Client: How does the starting nanobody sit on its target, the transcription antitermination protein NusB?

Target: MTQDNSPAKPKAPPKSARRRARELALQGLYQWLLNRNDPGVVEAHLHDAQGFNKADRAHFDALLHGAIREEATLTESFTPFLDRPVAELSPVERAALLVGAYELVHCVDIPYKVVINEAVELAKTFGGVEGYKYVNGVLDKLAAQVRAVEVAARR

Starting design: EVQLVESGGGVVQPGGSLRLSCAASGFPVSEELMSWVRQAPGKGPEWVSWISVNETFIFYADSVKGRFTISRDNSKNTLYLQMNSLRPEDTALYYCATDAELPSGGFSSSQGTLVTVSS

Backbone model:
């Protein structure tokens, strides 16, 4: 047996095509929350964003248009776990919660811990210091409700 | 306690340049998604650019892409918008905004800096 003890200074793991899709979807949701333009106009703008060609296109389409289409239902699903009215959430928090709620409800092939971690990473990348902790807490409670079997099985 | 003060606007000919500044107090600009918004006469607001906390995501509206550059200087707690190759349609009131104050009733509204592009 040999053990490789090589030092590795930079550790920048490749960003997955699915993570890119989430980041683009959040950017689209952010624009939509602010100006409520037609979702097709929002999508067209994102086609020019850096990294679009490296993103999981099907997942991006599902997140952006699905979360917009189901915005009211998804918001209702996490509202019981908020500590303040939806209108007081920042747009970054709202967009991250929408991505996470959509994946928890519709993307059952993605483990709930991965969904939550990715939504937290979105909030860190785009927003301020306090928002990602809040996103984590809200989605953790939502997952216990909508992924109850999976959550109970984690030992 | 959060304050944003815009400056650097003025009258400029087409093709000219201006640099807008947004001095922040009450919070670090490095800890918020910061944006530049403009409102032309008779139009609604247009988000022309934003910069994320870790600066890996920078947005430019199609109308300004390639001509405008958003940046910030954390040591001066200031956000910038470098505007080059200005056109008459860039005429607007420009203001900066934070994510925390957007649409929950905290949109910065009283200031801004006027940019007029005309011959």
């Amino acid at each position: 047996m040999t053990q490789d003890n090589s030092p590795a200074k930079p550790k920048a793991p490749p960003k997955s095509a699915r993570r890119r899709a989430r980041e683009l979807a959040l950017q689209g949701l952010y624009q939509w929350l602010l100006n409520r333009n037609d979702p097709g106009v929002v999508e067209a703008h994102l086609h020019d964003a850096q990294g679009f060609n490296k993103a999981d296109r099907a997942h991006f389409d599902a997140l952006l248009h699905g979360a917009i289409r189901e915005e009211a239902t998804l918001t209702e699903s996490f509202t019981p776990f908020l500590d303040r009215p939806v209108a007081e959430l920042s747009p970054v928090e709202r967009a991250a919660l929408l991505v996470g709620a959509y994946e928890l409800v519709h993307c059952v092939d993605i483990p709930y811990k991965v969904v939550i971690n990715e939504a937290v990473e979105l909030a860190k990348t785009f927003g301020g210091v306090e928002g990602y902790k809040y996103v984590n807490g809200v989605l953790d409670k939502l997952a216990a409700q909508v992924r109850a079997v999976e959550v109970a099985a984690r030992r | 306690e959060v304050q944003l003060v815009e400056s650097g606007g003025g009258v400029v000919q087409p093709g000219g340049s201006l640099r807008l500044s947004c001095a922040a107090s009450g919070f670090p600009v490095s800890e918020e998604l910061m944006s530049w918004v403009r409102q032309a006469p008779g139009k609604g607001p247009e988000w022309v650019s934003w910069i994320s906390v870790n600066e890996t995501f920078i947005f430019y509206a199609d109308s300004v892409k390639g001509r405008f550059t958003i940046s910030r200087d954390n040591s001066k707690n200031t956000l910038y918008l470098q505007m080059n190759s200005l056109r008459p349609e860039d005429t607007a009131l420009y203001y900066c905004a934070t994510d925390a104050e957007l649409p929950s009733g905290g949109f910065s509204s009283s200031q801004g800096t006027l940019v007029t592009v005309s011959s």

Consultant: The structures and binding effects are all computed, not measured, and may be mistaken. Numbering is sequential along each chain, with no antibody scheme.

Binder L33 rests against target Y30, V92 and F126, while binder D99 hydrogen-bonds to target Y30, S90 and the backbone of V92, a residue it also packs against. Binder S52, V53, N54 and F57 gather around target T125 to G127. Binder W50 meets target Y30 and Q31, and binder F59 meets target Q31 and H45, the latter also hydrogen-bonded to binder D62. Binder W47, L102 and P103 cover target L34, with the last two reaching target P91.

Client: The first step pairs the binder swaps L33W and F59Q. Enhancing, neutral or detrimental?

Consultant: Strongly detrimental, as predicted. No reliable binding pose emerges. Tryptophan may crowd the leucine's spot among target Y30, V92 and F126, while glutamine removes a ring from target Q31 and H45. Either could be responsible.

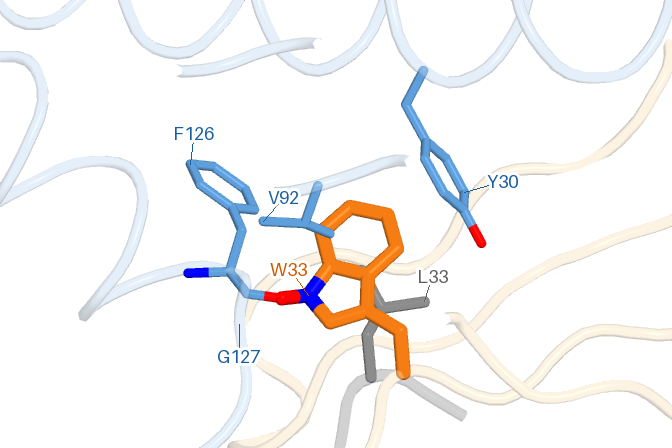
L33W beside target Y30, V92 and F126, with the old side chain gray, the new one orange and target residues blue. These views use one predicted model apiece and draw its polar contacts as dashes; a bond that most other predictions lack is treated as absent in the text.

Client: Would you keep D99S or drop it?

Consultant: Drop it; predicted binding suffers badly, and the pose becomes uncertain. Serine is uncharged and probably too short to link target Y30, S90 and the V92 backbone as aspartate does.

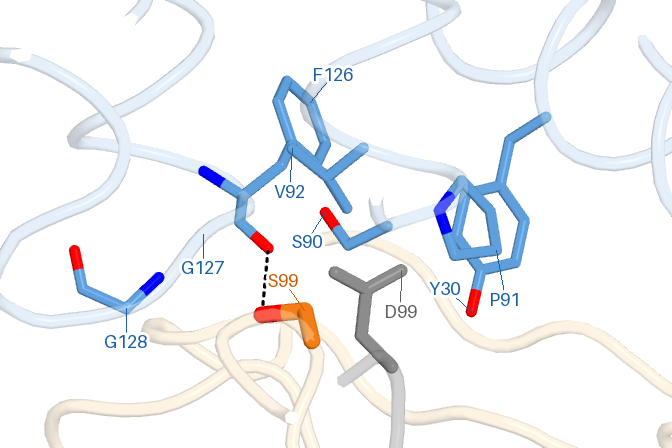
D99S with target Y30, S90 and V92.

Client: True or false: S52R with S104K outperforms the best design so far.

Consultant: False; it is expected to do far worse, with no dependable placement. Binder S52 lies against target F126, where arginine may not fit. Binder S104 only grazes target A87 and E88, but its swap can't be cleared of blame.

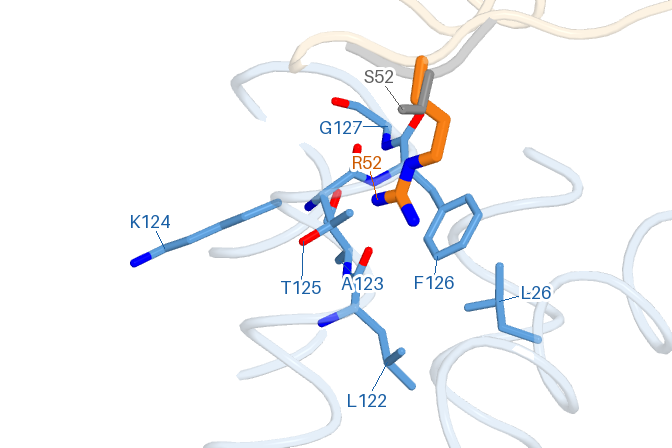
S52R laid onto the earlier pose, near target T125, F126 and G127.

Client: How would you classify F57N?

Consultant: Detrimental to predicted affinity. The ring spans target E23, Q27, T125 and F126. Asparagine keeps only F126 and Q27, hydrogen-bonding to the latter, and binder V53 loses target F126. The new bond apparently doesn't repay the lost packing.

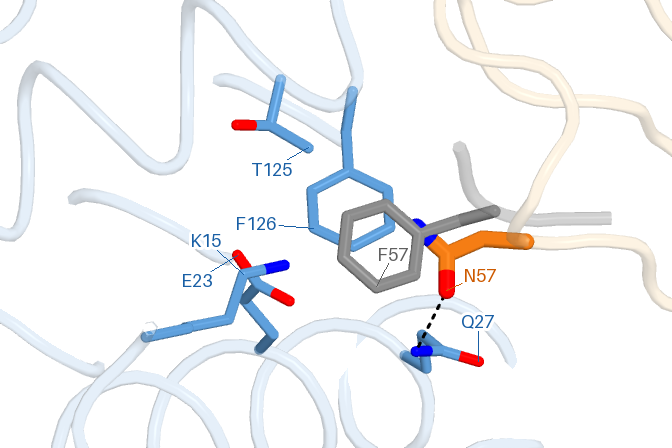
F57N with target E23, Q27, T125 and F126.

Client: Keep or drop D99I?

Consultant: Drop it; modelled binding is much poorer, and no clear pose forms. Isoleucine is hydrophobic like target V92, but its side chain cannot supply aspartate's hydrogen bonds.

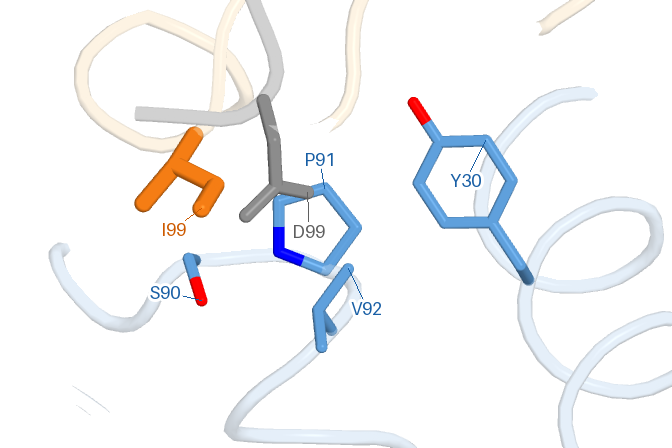
D99I among target Y30, S90, P91 and V92.

Client: True or false: V53E with F59Q beats the best design so far.

Consultant: False; it is predicted to fall far behind, its placement unresolved. Glutamate brings charge where valine touches target F126 and G127, and the ring against target Q31 and H45 goes too. Their effects can't be separated.

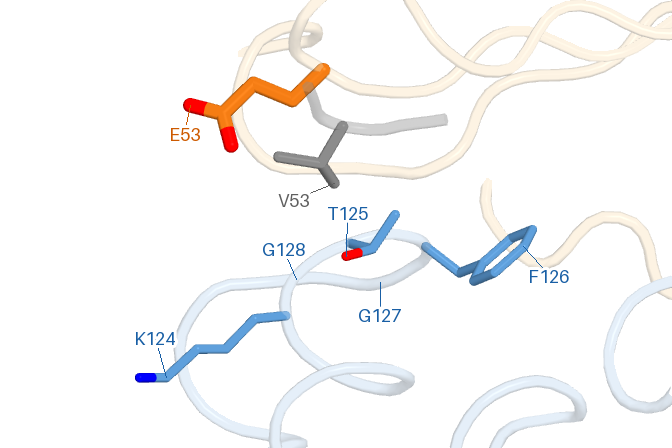
V53E laid onto the earlier pose, near target F126 and G127.

Client: Is L33Y with S104G enhancing, neutral or detrimental?

Consultant: Heavily detrimental in the prediction, leaving no trustworthy pose. Tyrosine may be too bulky for the leucine's place by target Y30, V92 and F126, though glycine could also loosen the binder loop near target A87 and E88.

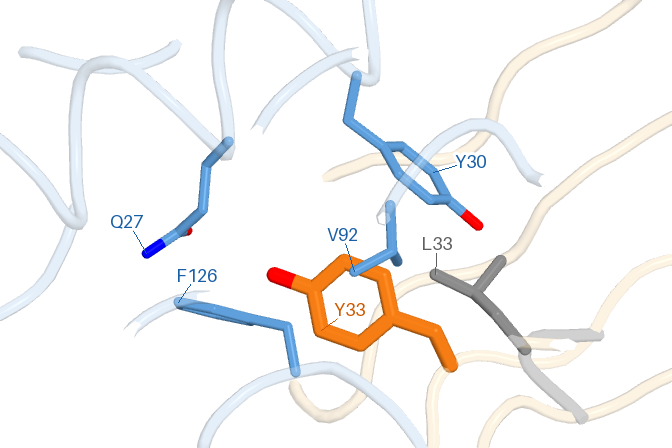
L33Y with target Y30, V92 and F126.

Client: Would you keep V53S?

Consultant: Either way; predicted binding hardly shifts. Packing against target F126 and G127 gives way to a hydrogen bond with the target's T125 backbone, seemingly an even trade. Valine stays.

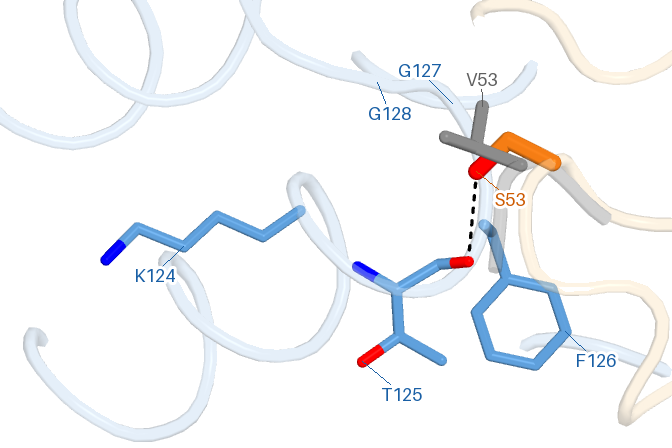
V53S beside target T125, F126 and G127.

Client: True or false: S52M improves on the best design so far.

Consultant: False; it is expected to underperform. Methionine reaches beyond target F126 to Q27 and Y30, but binder L33 and V53 both lose F126, and V53 also loses target G127. The longer side chain seems to gain contacts at its neighbors' expense.

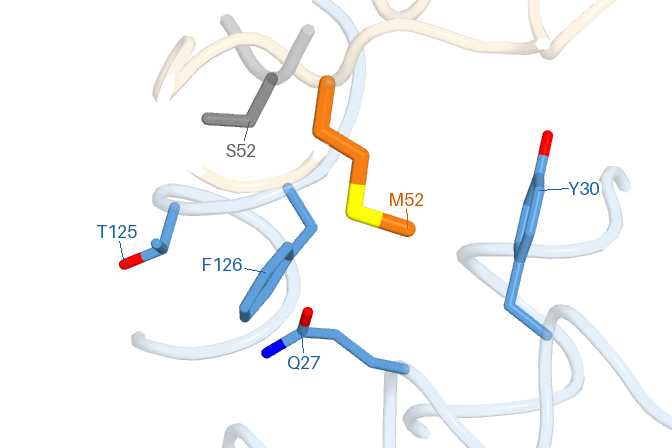
S52M with target Q27, Y30 and F126.

Client: How does F57M classify?

Consultant: As sharply detrimental to computed affinity. Methionine retains target Q27 and F126 but gives up E23 and T125. The nanobody shifts, and binder V53 comes off target F126. Together with F57N, this suggests that the broad, flat ring matters.

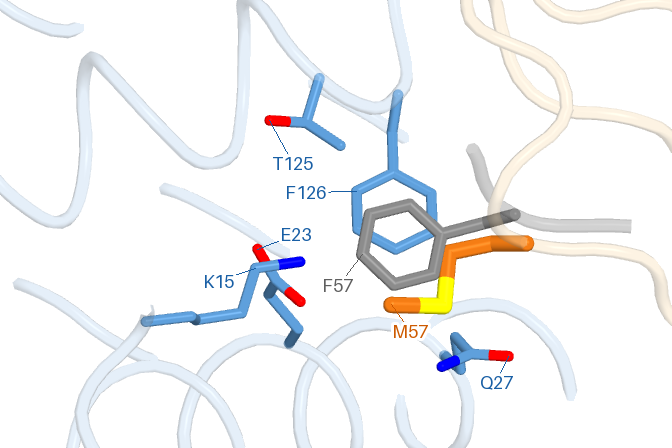
F57M with target E23, Q27, T125 and F126.

Client: Is D99H one to keep or drop?

Consultant: Drop it; expected binding falls steeply, without a credible pose. Histidine can form hydrogen bonds, but its ring probably can't match the compact carboxylate between target Y30, S90 and the V92 backbone.

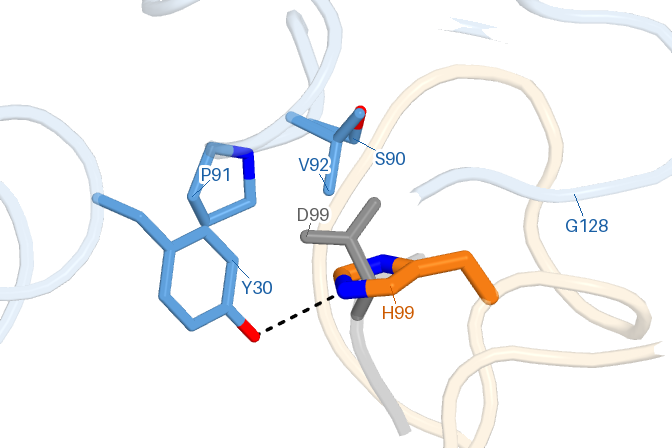
D99H near target Y30, S90 and V92.

Client: True or false: F59V outperforms the best design so far.

Consultant: False; the prediction is far worse, and the binding arrangement is unclear. Valine is likely too short to cover target Q31 and H45 as phenylalanine does. Here, replacing that ring is costly by itself.

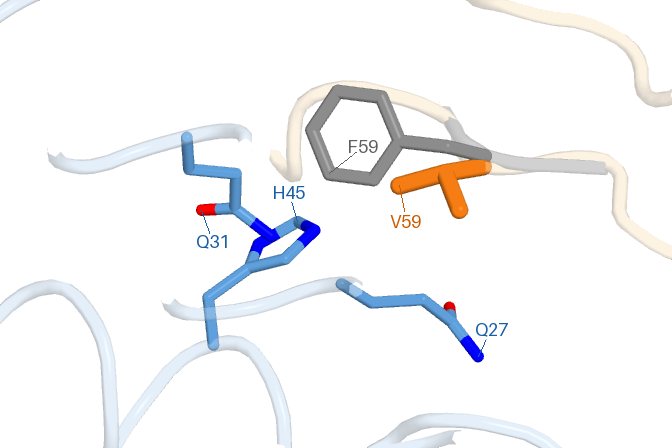
F59V laid onto the earlier pose, near target Q27, Q31 and H45.

Client: W50L with D99H: enhancing, neutral or detrimental?

Consultant: Very detrimental, as modelled, with no settled pose. The swaps remove the tryptophan against target Y30 and Q31, and the aspartate bonded to target Y30, S90 and V92. D99H alone already fares badly, so this says little about W50L.

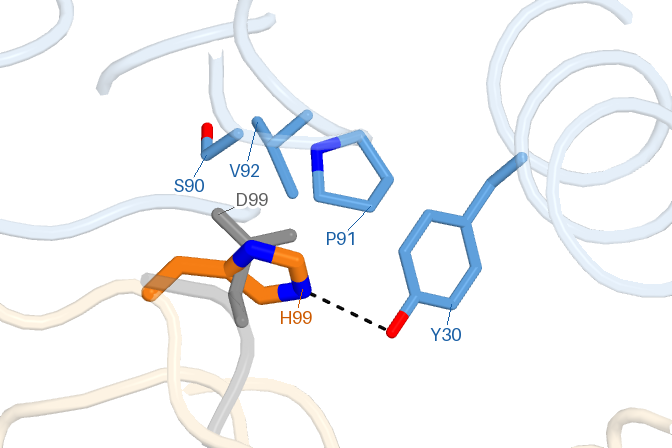
D99H in the paired variant, with target Y30, S90, P91 and V92.

Client: Would you keep P103G or drop it?

Consultant: Keep it; predicted binding improves, making this the best design so far. Proline presses against target L34 and P91, whereas glycine only brushes target L89 and P91. The contacts don't explain the gain, though removing a rigid proline may let the binder loop relax.

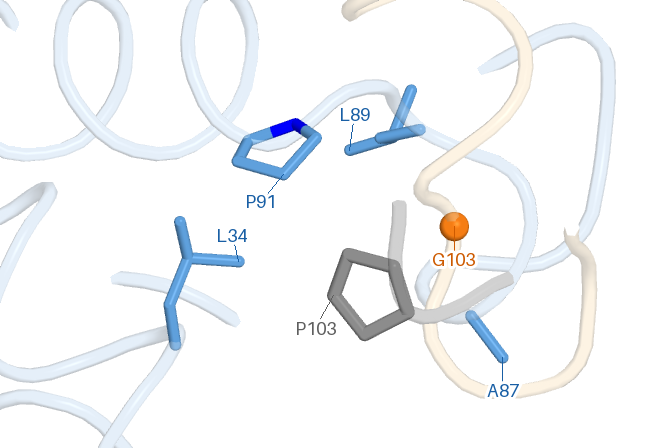
P103G beside target L34, L89 and P91.

Client: True or false: adding S52A and A100L outperforms that design.

Consultant: True, by the prediction, so both swaps carry forward. Alanine touches target F126 as serine does, and position 100 barely reaches target S90 before or after. Binder V53 and N54 gain backbone-to-backbone hydrogen bonds with target F126 and T125, respectively. Relative to the P103G design, binder L33 also gains target V92, while binder F57 loses target Q27. A small nonpolar side chain at 52 may seat its loop better, but neither swap can take sole credit.

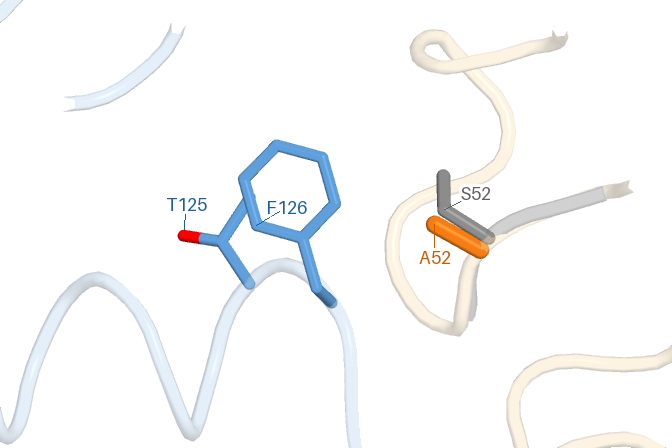
S52A beside target T125 and F126.

Client: How would you classify the next step, G103S?

Consultant: Neutral for predicted affinity. Glycine skims the target from A87 to P91, while serine settles against target E88 with no evident benefit. Glycine stays.

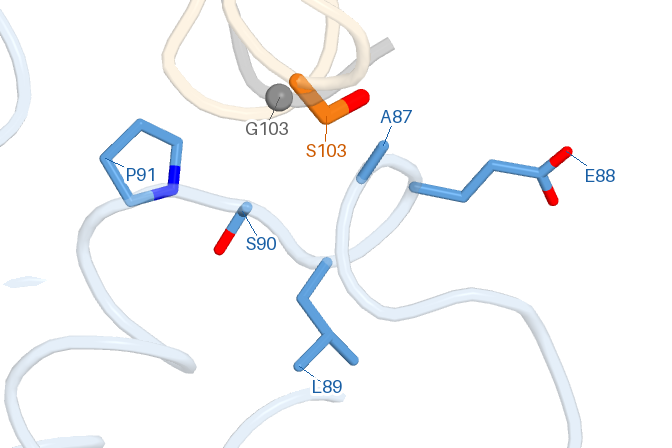
G103S along target A87 to P91.

Client: Keep or drop N54S?

Consultant: Either way; computed binding is about the same. Both residues touch target T125 and bond to it backbone to backbone, which probably explains the tolerance. Asparagine stays.

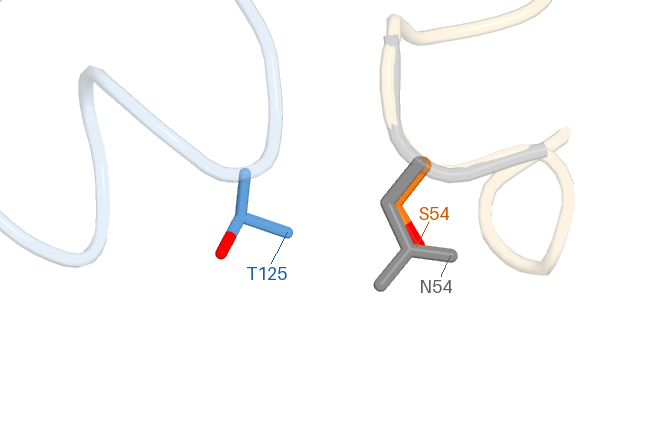
N54S beside target T125.

Client: Which design ranks highest overall?

Consultant: The one carrying S52A, A100L and P103G. It is predicted to bind far better than the start, with a confidently modelled interface.

Its sequence: EVQLVESGGGVVQPGGSLRLSCAASGFPVSEELMSWVRQAPGKGPEWVSWIAVNETFIFYADSVKGRFTISRDNSKNTLYLQMNSLRPEDTALYYCATDLELGSGGFSSSQGTLVTVSS

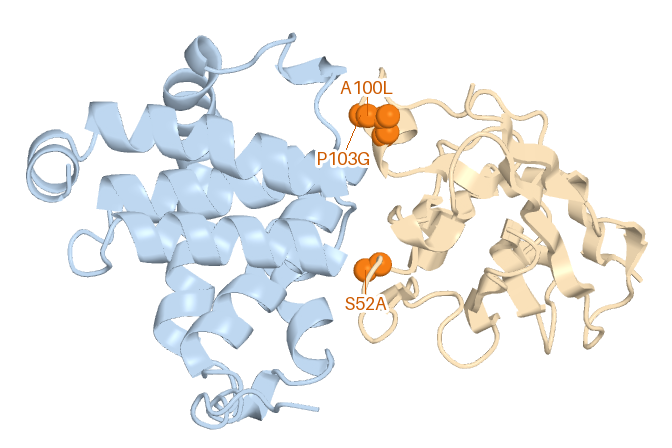
The whole final complex, target pale blue and binder pale orange, with the side chains that differ from the start as orange spheres.

Client: So what does this target want from a binder?

Consultant: The predictions favor aspartate at binder position 99, bonding to target Y30, S90 and the V92 backbone. They also favor phenylalanine at binder 57, against target E23, T125 and F126, and at binder 59, against target Q31 and H45. Binder 52 does best small, beside the backbone pairing with target T125 and F126. Binder 103 prefers glycine or serine to proline, and 53 and 54 each tolerate serine.

The top design also keeps hydrophobic binder L33, W47, W50 and L102 over the target's Y30, L34, P91 and V92 patch, plus binder D62 at target H45, though no step isolates their contributions.

The predictions argue against serine, isoleucine or histidine at binder 99, losing either ring at 57 or 59, and long side chains at 52. Large aromatics at binder 33 and glutamate at 53 look risky too, but that evidence comes only from paired swaps.